# Mutating a nanobody against an E3 ubiquitin ligase-like protein

The target is G2/M phase-specific E3 ubiquitin-protein ligase-like, from Perciformes.

Target sequence: MLFEGQADHLIPSTSQVLVQSDLFKMAGRMIGHSFLHGGPPLTGVSPAILHVLLGGSRETATIVLEDVADIDIRETIQLLEMKTSSELTEDQRAVVNQLALSWHLPVLTKANHVWLLQSLLQHAVLGQTSKQMKQLRQGLQDTMLWPLLEARPDVVSVVFPHQSMAKCSAQGMELPTQQSI

Starting nanobody, numbered sequentially: QVQLQESGGGLVQAGDSLRLSCAASGRTSSVRAMGWFRQAPGKEREFVAGISLRDGSTHYADFVKGRFTISRDNVKNTVYLQMNSLKPEDTAVYYCAAGYFSKFIDQPSMMAYWGQGTQVTVSS

The predicted pose of the binder on its target:
């Protein structure tokens, strides 16, 4: 599986085997080829991933907890969203601090709480998938879809639809077709 | 907050088997991964085998090649490493480790707790 997580919050798999096999580059080519020839789209990709994939900065990406695919990591980050630093038990603080240290971030303090929450989200979603996004971008750039995406950002929702739109389209409506602009 | 006690090491001949045990005690409710690492003299600590406490999946280093089996006894909070067909190159100190994230089960830097180690020596 090249993408993982929740519907409408899918992110690239962090598997090193998939990265080392260039499978995300192939996926980018397949997405571009499929769109240009009327094939099925990739649905349900996280808006944060799409933002960065298509040239947006990491600093302007809106990352939500649902974008974190791994349940243990998501639950750990959720502690910082739901509780103040003083409300964490000693065990909960230890888990948060171990995750932060694994990504070379400082341990939790009262002063850095909000910053650390955002930094953990950014690392979990964007930091962990940076090689995959580079490959995906290279694959898309190998197709004629890339100049279209650059010229018409509004096409992004057609190329990378929400799961609910694709589900609705499959039930009785034709999928959007490519249009020359 | 979590103590790990290894047992079962020793001196054996090539081709013999050993079973290592690691008993976990203390505040284990957040532990999601347990496993075994080893360190031979002059070498870095390397992953041997691990078990996810969330879904029970097992993970092995490539050099294991089916010779070792990791298992778990939930009632006793104990993890076992059955080592069969031992070779002289398996000689090392074997460490039990526990961590909070099964995703990182093969990374020593992600293990929060370590046992003191048990020596395994395999003579030719």
């Amino acid at each position: 599986m090249l993408f993982e997580g929740q519907a409408d919050h899918l992110i690239p798999s962090t598997s090193q085997v998939l990265v080392q096999s260039d499978l995300f580059k192939m996926a980018g080519r397949m997405i571009g080829h499929s769109f240009l020839h009327g094939g099925p789209p990739l649905t349900g990709v996280s808006p944060a991933i799409l933002h960065v994939l298509l040239g947006g900065s990491r600093e302007t990406a809106t990352i939500v907890l649902e974008d974190v695919a791994d349940i243990d990591i998501r639950e750990t980050i959720q502690l910082l969203e739901m509780k103040t630093s003083s409300e964490l038990t000693e065990d909960q603080r230890a888990v948060v601090n171990q995750l932060a240290l694994s990504w070379h971030l400082p341990v939790l303090t009262k002063a850095n709480h909000v910053w650390l929450l955002q930094s953990l989200l950014q690392h979990a979603v964007l930091g962990q998938t940076s090689k995959q996004m580079k490959q995906l971008r290279q694959g898309l750039q190998d197709t004629m879809l890339w100049p279209l995406l650059e010229a018409r950002p509004d096409v992004v929702s057609v190329v990378f639809p929400h799961q609910s739109m694709a589900k609705c389209s499959a039930q009785g409506m034709e999928l959007p077709t490519q249009q020359s602009i | 907050q979590v103590q790990l006690q290894e047992s079962g090491g020793g001196l054996v001949q090539a081709g013999d088997s050993l079973r290592l045990s690691c008993a976990a005690s203390g505040r284990t409710s957040s532990v999601r991964a347990m496993g075994w690492f080893r360190q031979a003299p002059g070498k870095e600590r390397e992953f041997v085998a691990g078990i996810s406490l969330r879904d029970g999946s097992t993970h092995y280093a490539d050099f294991v090649k089916g010779r070792f089996t990791i298992s778990r006894d939930n009632v006793k909070n104990t993890v076992y490493l059955q080592m069969n067909s031992l070779k002289p190159e398996d000689t090392a100190v074997y460490y039990c480790a526990a961590g909070y994230f099964s995703k990182f089960i093969d990374q020593p830097s992600m293990m929060a707790y370590w046992g003191q180690g048990t020596q395994v020596t395999v003579s030719s």

All structures and binding outcomes here are computed predictions, not assay measurements.

## The CDR3 aromatics and nearby charges

Problem 1. The parent sequence, meaning the best so far, is the starting nanobody. Its F101 lies against target D72, I73, T76, V95 and L99, and F104 against I73. Would discarding F101→L with F104→W mean missing a better binder?

Solution. No, predicted binding declines sharply, and the parent stays. No reliable pose emerges. Leucine may underfill its site or tryptophan may crowd its own.

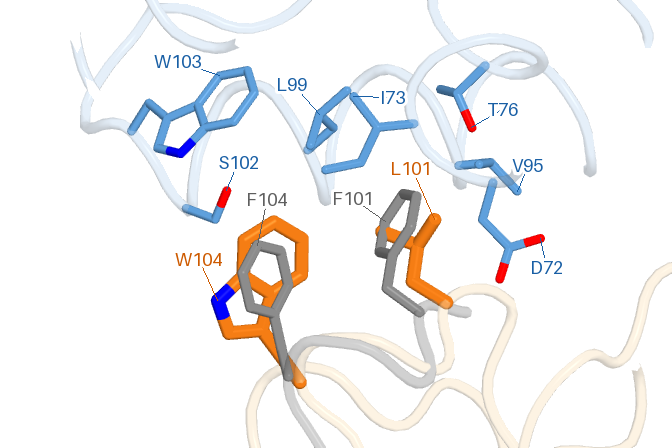
F101→L and F104→W near target I73, V95 and L99, with old side chains gray, new ones orange and target residues blue. These views use one predicted model apiece and draw its polar contacts as dashes; the text follows the consensus of the predictions, so the two can differ.

Problem 2. In CDR1, R32 forms a salt bridge with target D72. Is the R32→H variant expected to keep, gain or lose binding?

Solution. It is likely to lose binding and is set aside. Its placement is uncertain, but shorter, mostly neutral histidine presumably gives up the charge pairing.

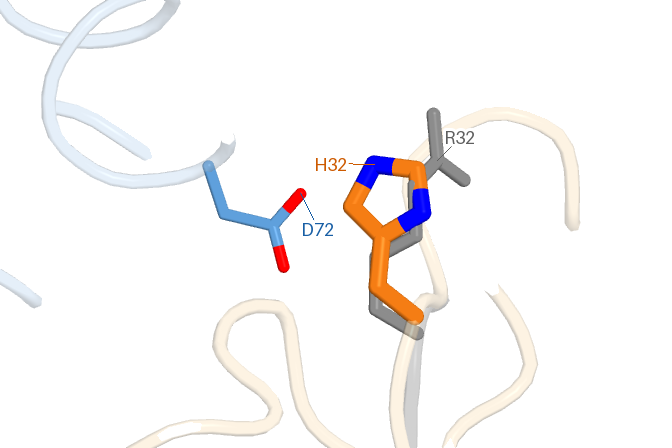
R32→H beside target D72.

Problem 3. Does R32→Y with F104→L, changing the side chains on target D72 and I73, improve affinity?

Solution. No, predicted affinity drops, so neither is kept. The binding mode is unresolved; losing the charge, the ring at 104 or both could be responsible.

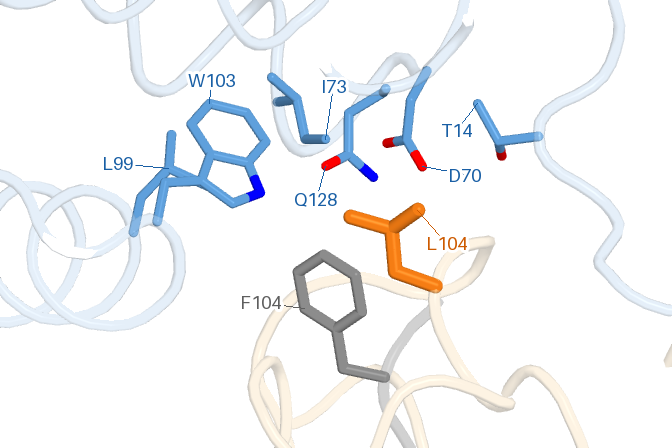
F104→L near target I73, L99 and W103.

Problem 4. Consider Y100→H with K103→E. Y100 rests on target A94, V95 and Q98, while K103 hydrogen-bonds to T14 and touches D70. Does the pair raise, lower or preserve binding?

Solution. It greatly lowers predicted binding and is dropped. No dependable complex appears. Glutamate may repel target D70, and histidine offers less nonpolar surface.

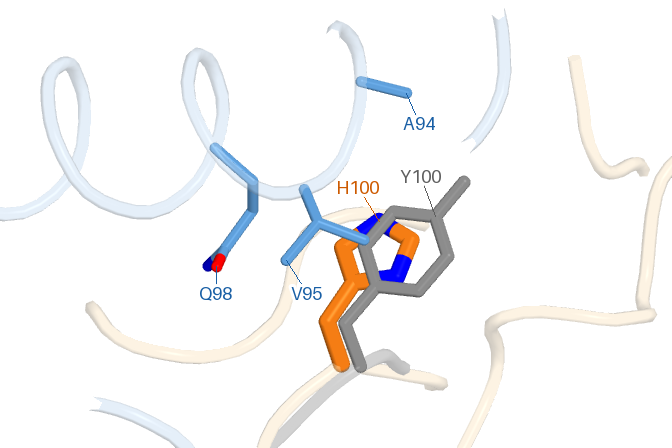
Y100→H near target A94, V95 and Q98.

## CDR2 and the contacts along the helices

Problem 5. R54 in CDR2 touches target I71 and forms salt bridges with D72 and E75; the S109 backbone hydrogen-bonds to target Q98. Would skipping R54→K with S109→T forfeit a better binder?

Solution. No, modelled binding declines and the parent stands. The pose is doubtful. Lysine keeps the charge but may span two carboxylates less well, though threonine could also be the cause.

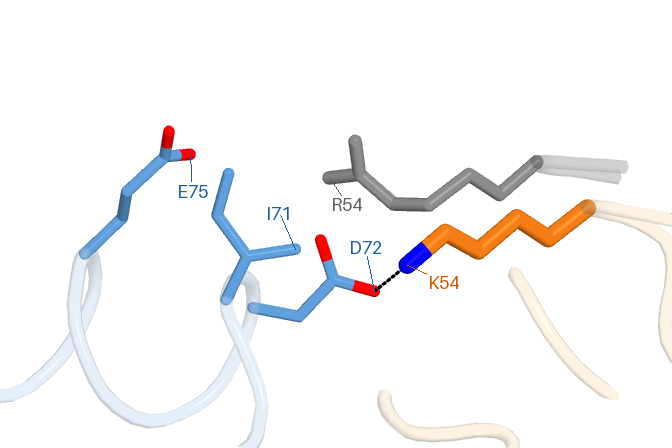
R54→K near target I71, D72 and E75.

Problem 6. Y100 and F101 flank target V95, with F101 also reaching I73 and L99. Should Y100→L with F101→A keep, gain or lose binding?

Solution. A large loss is predicted, and both are discarded. No convincing pose remains, plausibly because removing both rings leaves this nonpolar patch poorly covered.

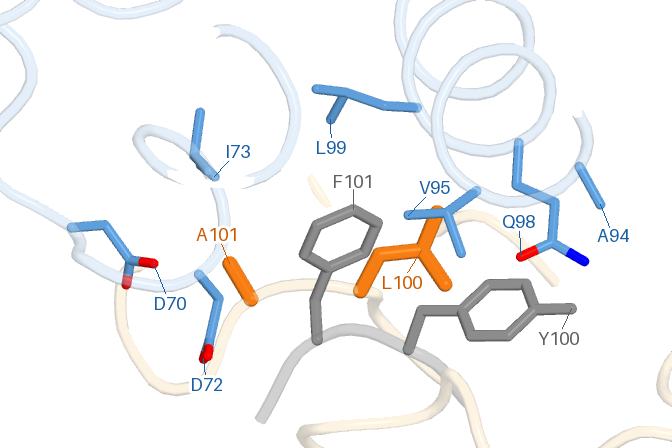
Y100→L and F101→A near target I73, V95, Q98 and L99.

Problem 7. R54 and F101 both contact target D72, and F101 covers the neighboring nonpolar patch. Does R54→K with F101→G improve affinity?

Solution. No, computed affinity plunges, so the parent remains. The docking is unreliable. This fares worse than the other R54→K variant, suggesting an added cost from glycine, which has no side chain and loosens the loop.

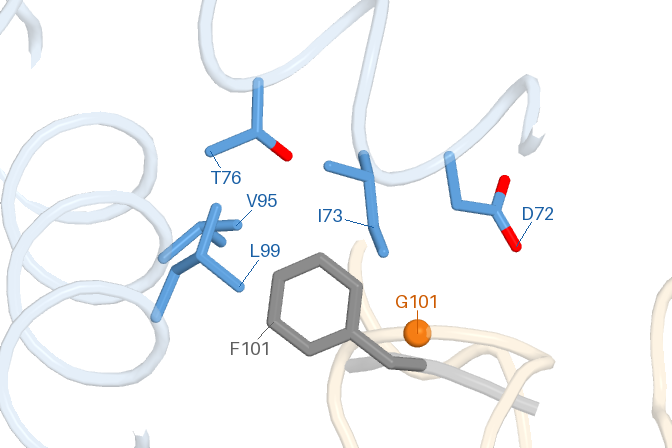
R54→K with F101→G laid onto the parent's pose, showing position 101 near target I73, V95 and L99.

## CDR3 around target I73 and Q98

Problem 8. Consider R32→H with F104→Y, replacing the salt bridge to target D72 and the ring on I73. Does this raise, lower or preserve binding?

Solution. It raises predicted binding and becomes the parent sequence. H32 touches target D72, and Y104 keeps I73 while hydrogen-bonding to target W103. Binder S102 gains hydrogen bonds to D72, and the M110 backbone gains one to Q98, though Y100 leaves A94. Since R32→H alone is unfavorable, the tyrosine hydroxyl probably drives the gain.

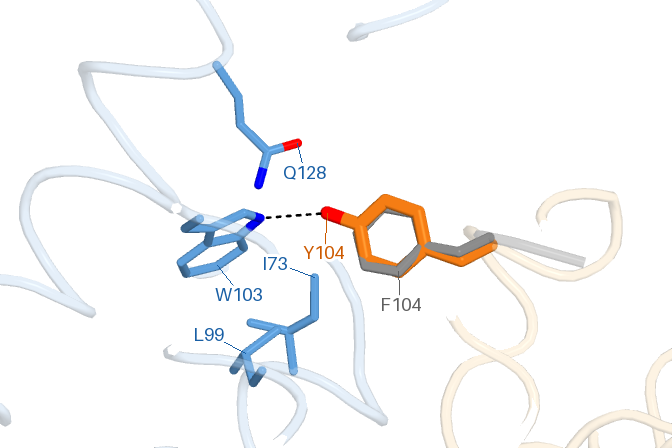
F104→Y near target I73, W103 and Q128.

Problem 9. Y104 engages target I73 and W103, and M110 contacts target Q98 and S102. Would omitting Y104→I with M110→T mean missing a better binder?

Solution. No, predicted binding falls steeply and neither is retained. No trustworthy pose is found. Isoleucine lacks the ring and hydroxyl, and threonine may be too short to replace methionine.

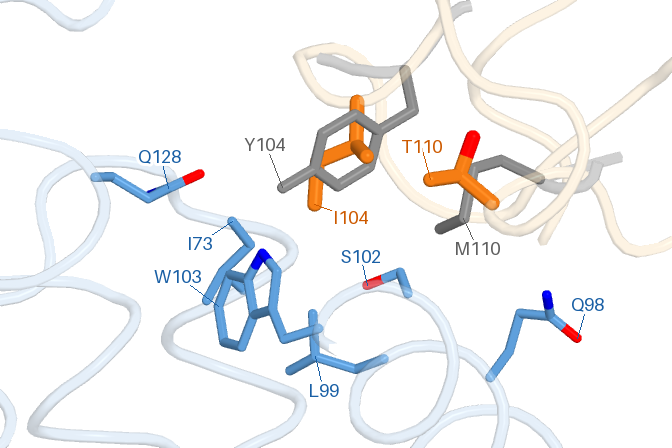
Y104→I and M110→T near target I73, Q98, S102 and W103.

Problem 10. F101 fills the patch around target V95 and L99, and M110 leans on target S102. Is F101→L with M110→S expected to keep, gain or lose binding?

Solution. It is likely to lose a great deal, leaving the parent unchanged. Its position is unclear, but both mutations shrink nonpolar side chains, which could weaken packing.

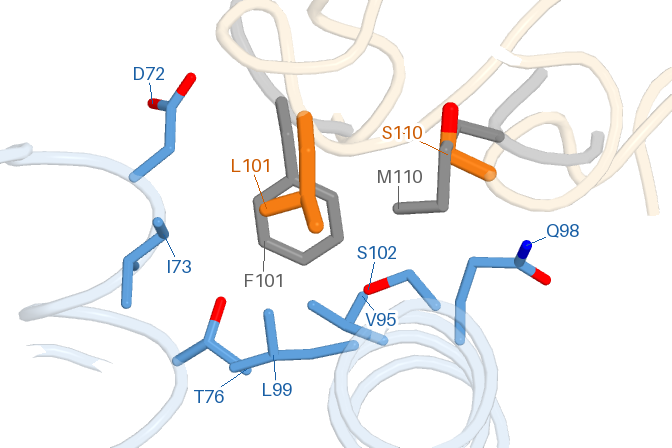
F101→L and M110→S near target I73, V95, L99 and S102.

## The interface rim and the loop contacts

Problem 11. D106 in CDR3 makes no stable contact with the target. Does D106→R improve affinity?

Solution. Yes, predicted affinity improves, and this variant becomes the parent. R106 makes no stable contact either, so contacts do not explain the gain. Added positive charge might suit the acidic site from a distance.

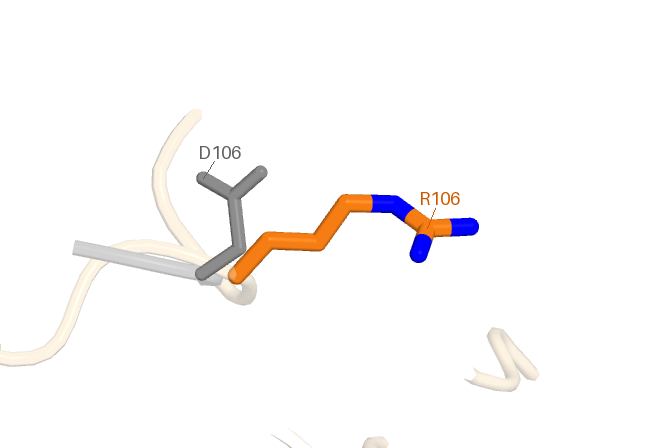
D106→R, with no target residue close enough to draw.

Problem 12. Consider R27→K with Y100→M. R27 in CDR1 forms a salt bridge with target D91, and Y100 covers V95 and Q98. Does the pair raise, lower or preserve binding?

Solution. It lowers modelled binding substantially and is set aside. The pose is unsettled. Methionine may miss the ring's flat packing, or lysine may pair less well with D91.

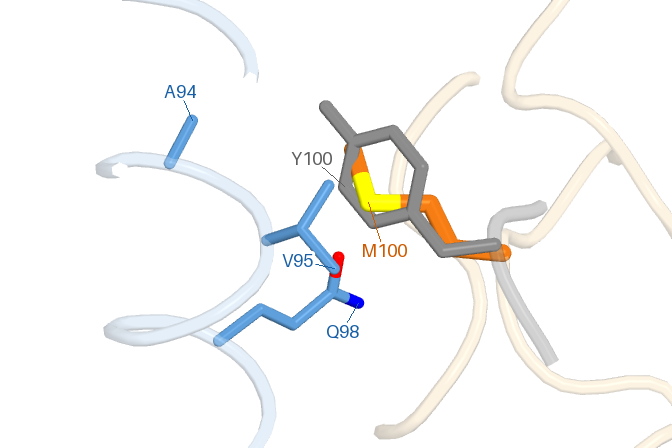
Y100→M near target A94, V95 and Q98.

Problem 13. S30 in CDR1 only grazes target D91 and V95, and S109 now just brushes Q98. Would passing over S30→N with S109→N forfeit a better binder?

Solution. No, predicted binding declines, so the parent holds. N30 rests against target V95, while N109 stays marginal. These contacts do not explain the decline.

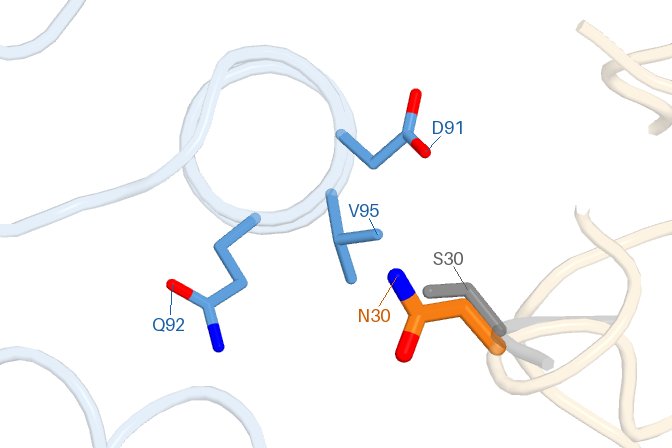
S30→N near target D91, Q92 and V95.

Problem 14. Binder S102 hydrogen-bonds to target D72, and K103 contacts target T14 and D70. Should S102→Q with K103→D keep, gain or lose binding?

Solution. A heavy loss is expected, and both are dropped. No credible pose results. Aspartate may repel target D70, and glutamine may be too bulky beside D72.

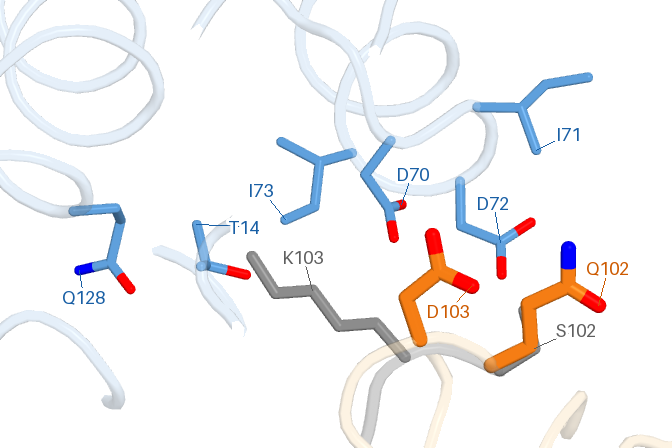
S102→Q and K103→D near target T14, D70 and D72.

Problem 15. F101 touches target D72, I73, T76, V95 and L99. Does F101→I improve affinity?

Solution. No, predicted affinity drops sharply and phenylalanine stays. I101 keeps D72, I73 and L99 but loses T76 and V95. Hydrophobicity alone seems insufficient: spanning both helices probably takes the ring's reach.

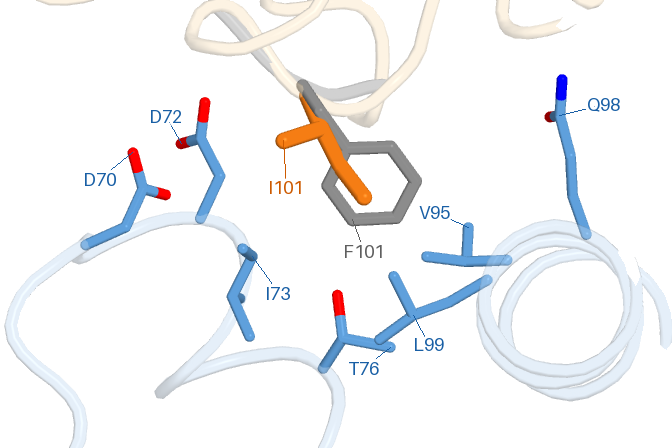
F101→I near target I73, T76, V95 and L99.

Problem 16. Consider S30→Y with S102→A. S30 skims target D91 and V95; binder S102 bonds to target D72 through backbone and side chain. Does this raise, lower or preserve binding?

Solution. It raises predicted binding, and both are carried forward. Y30 lies against target D91, Q92 and V95 and hydrogen-bonds to Q92, while A102 keeps only the backbone bond. The added tyrosine surface is a plausible cause, though neither mutation is tested alone.

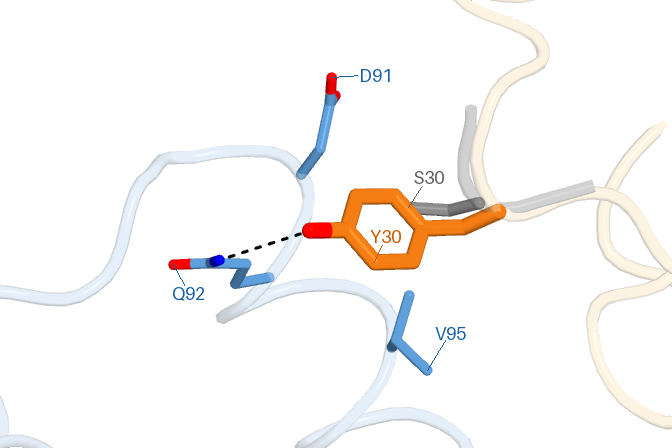
S30→Y near target D91, Q92 and V95.

## What the target favors

The best design carries S30→Y, R32→H, S102→A, F104→Y and D106→R. It is predicted to bind far better than the start, with a confidently modelled interface.

Its sequence: QVQLQESGGGLVQAGDSLRLSCAASGRTSYVHAMGWFRQAPGKEREFVAGISLRDGSTHYADFVKGRFTISRDNVKNTVYLQMNSLKPEDTAVYYCAAGYFAKYIRQPSMMAYWGQGTQVTVSS

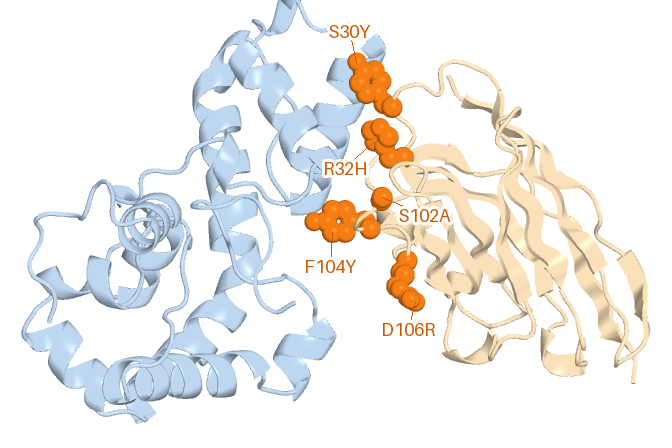
The whole complex, with the target pale blue, the binder pale orange and the side chains changed from the start as orange spheres.

The predictions favor aromatic rings over the target's helices: F101 across I73, V95 and L99, Y100 on V95 and Q98, and Y30 near Q92. They also favor Y104 on target I73, where its hydrogen bond goes to Q128 in the best design. Binder M110 adds packing on target S102 and a backbone bond to Q98.

Around these, the favored design sets positive side chains against acidic ones: R27 at target D91, R54 at D72 and E75, and K103 near D70. Binder H32 and the backbone of small A102 hydrogen-bond to target D72, although histidine is favored only in designs that also carry Y104. Arginine is preferred to aspartate at binder position 106 despite lacking a stable contact.

The predictions argue most clearly against replacing F101 with a smaller, nonaromatic residue. Variants that replace Y100, remove the ring at 104, make 103 acidic, shorten M110 or put lysine at 27 or 54 also fare worse, but those mutations come in pairs, so their individual costs remain uncertain.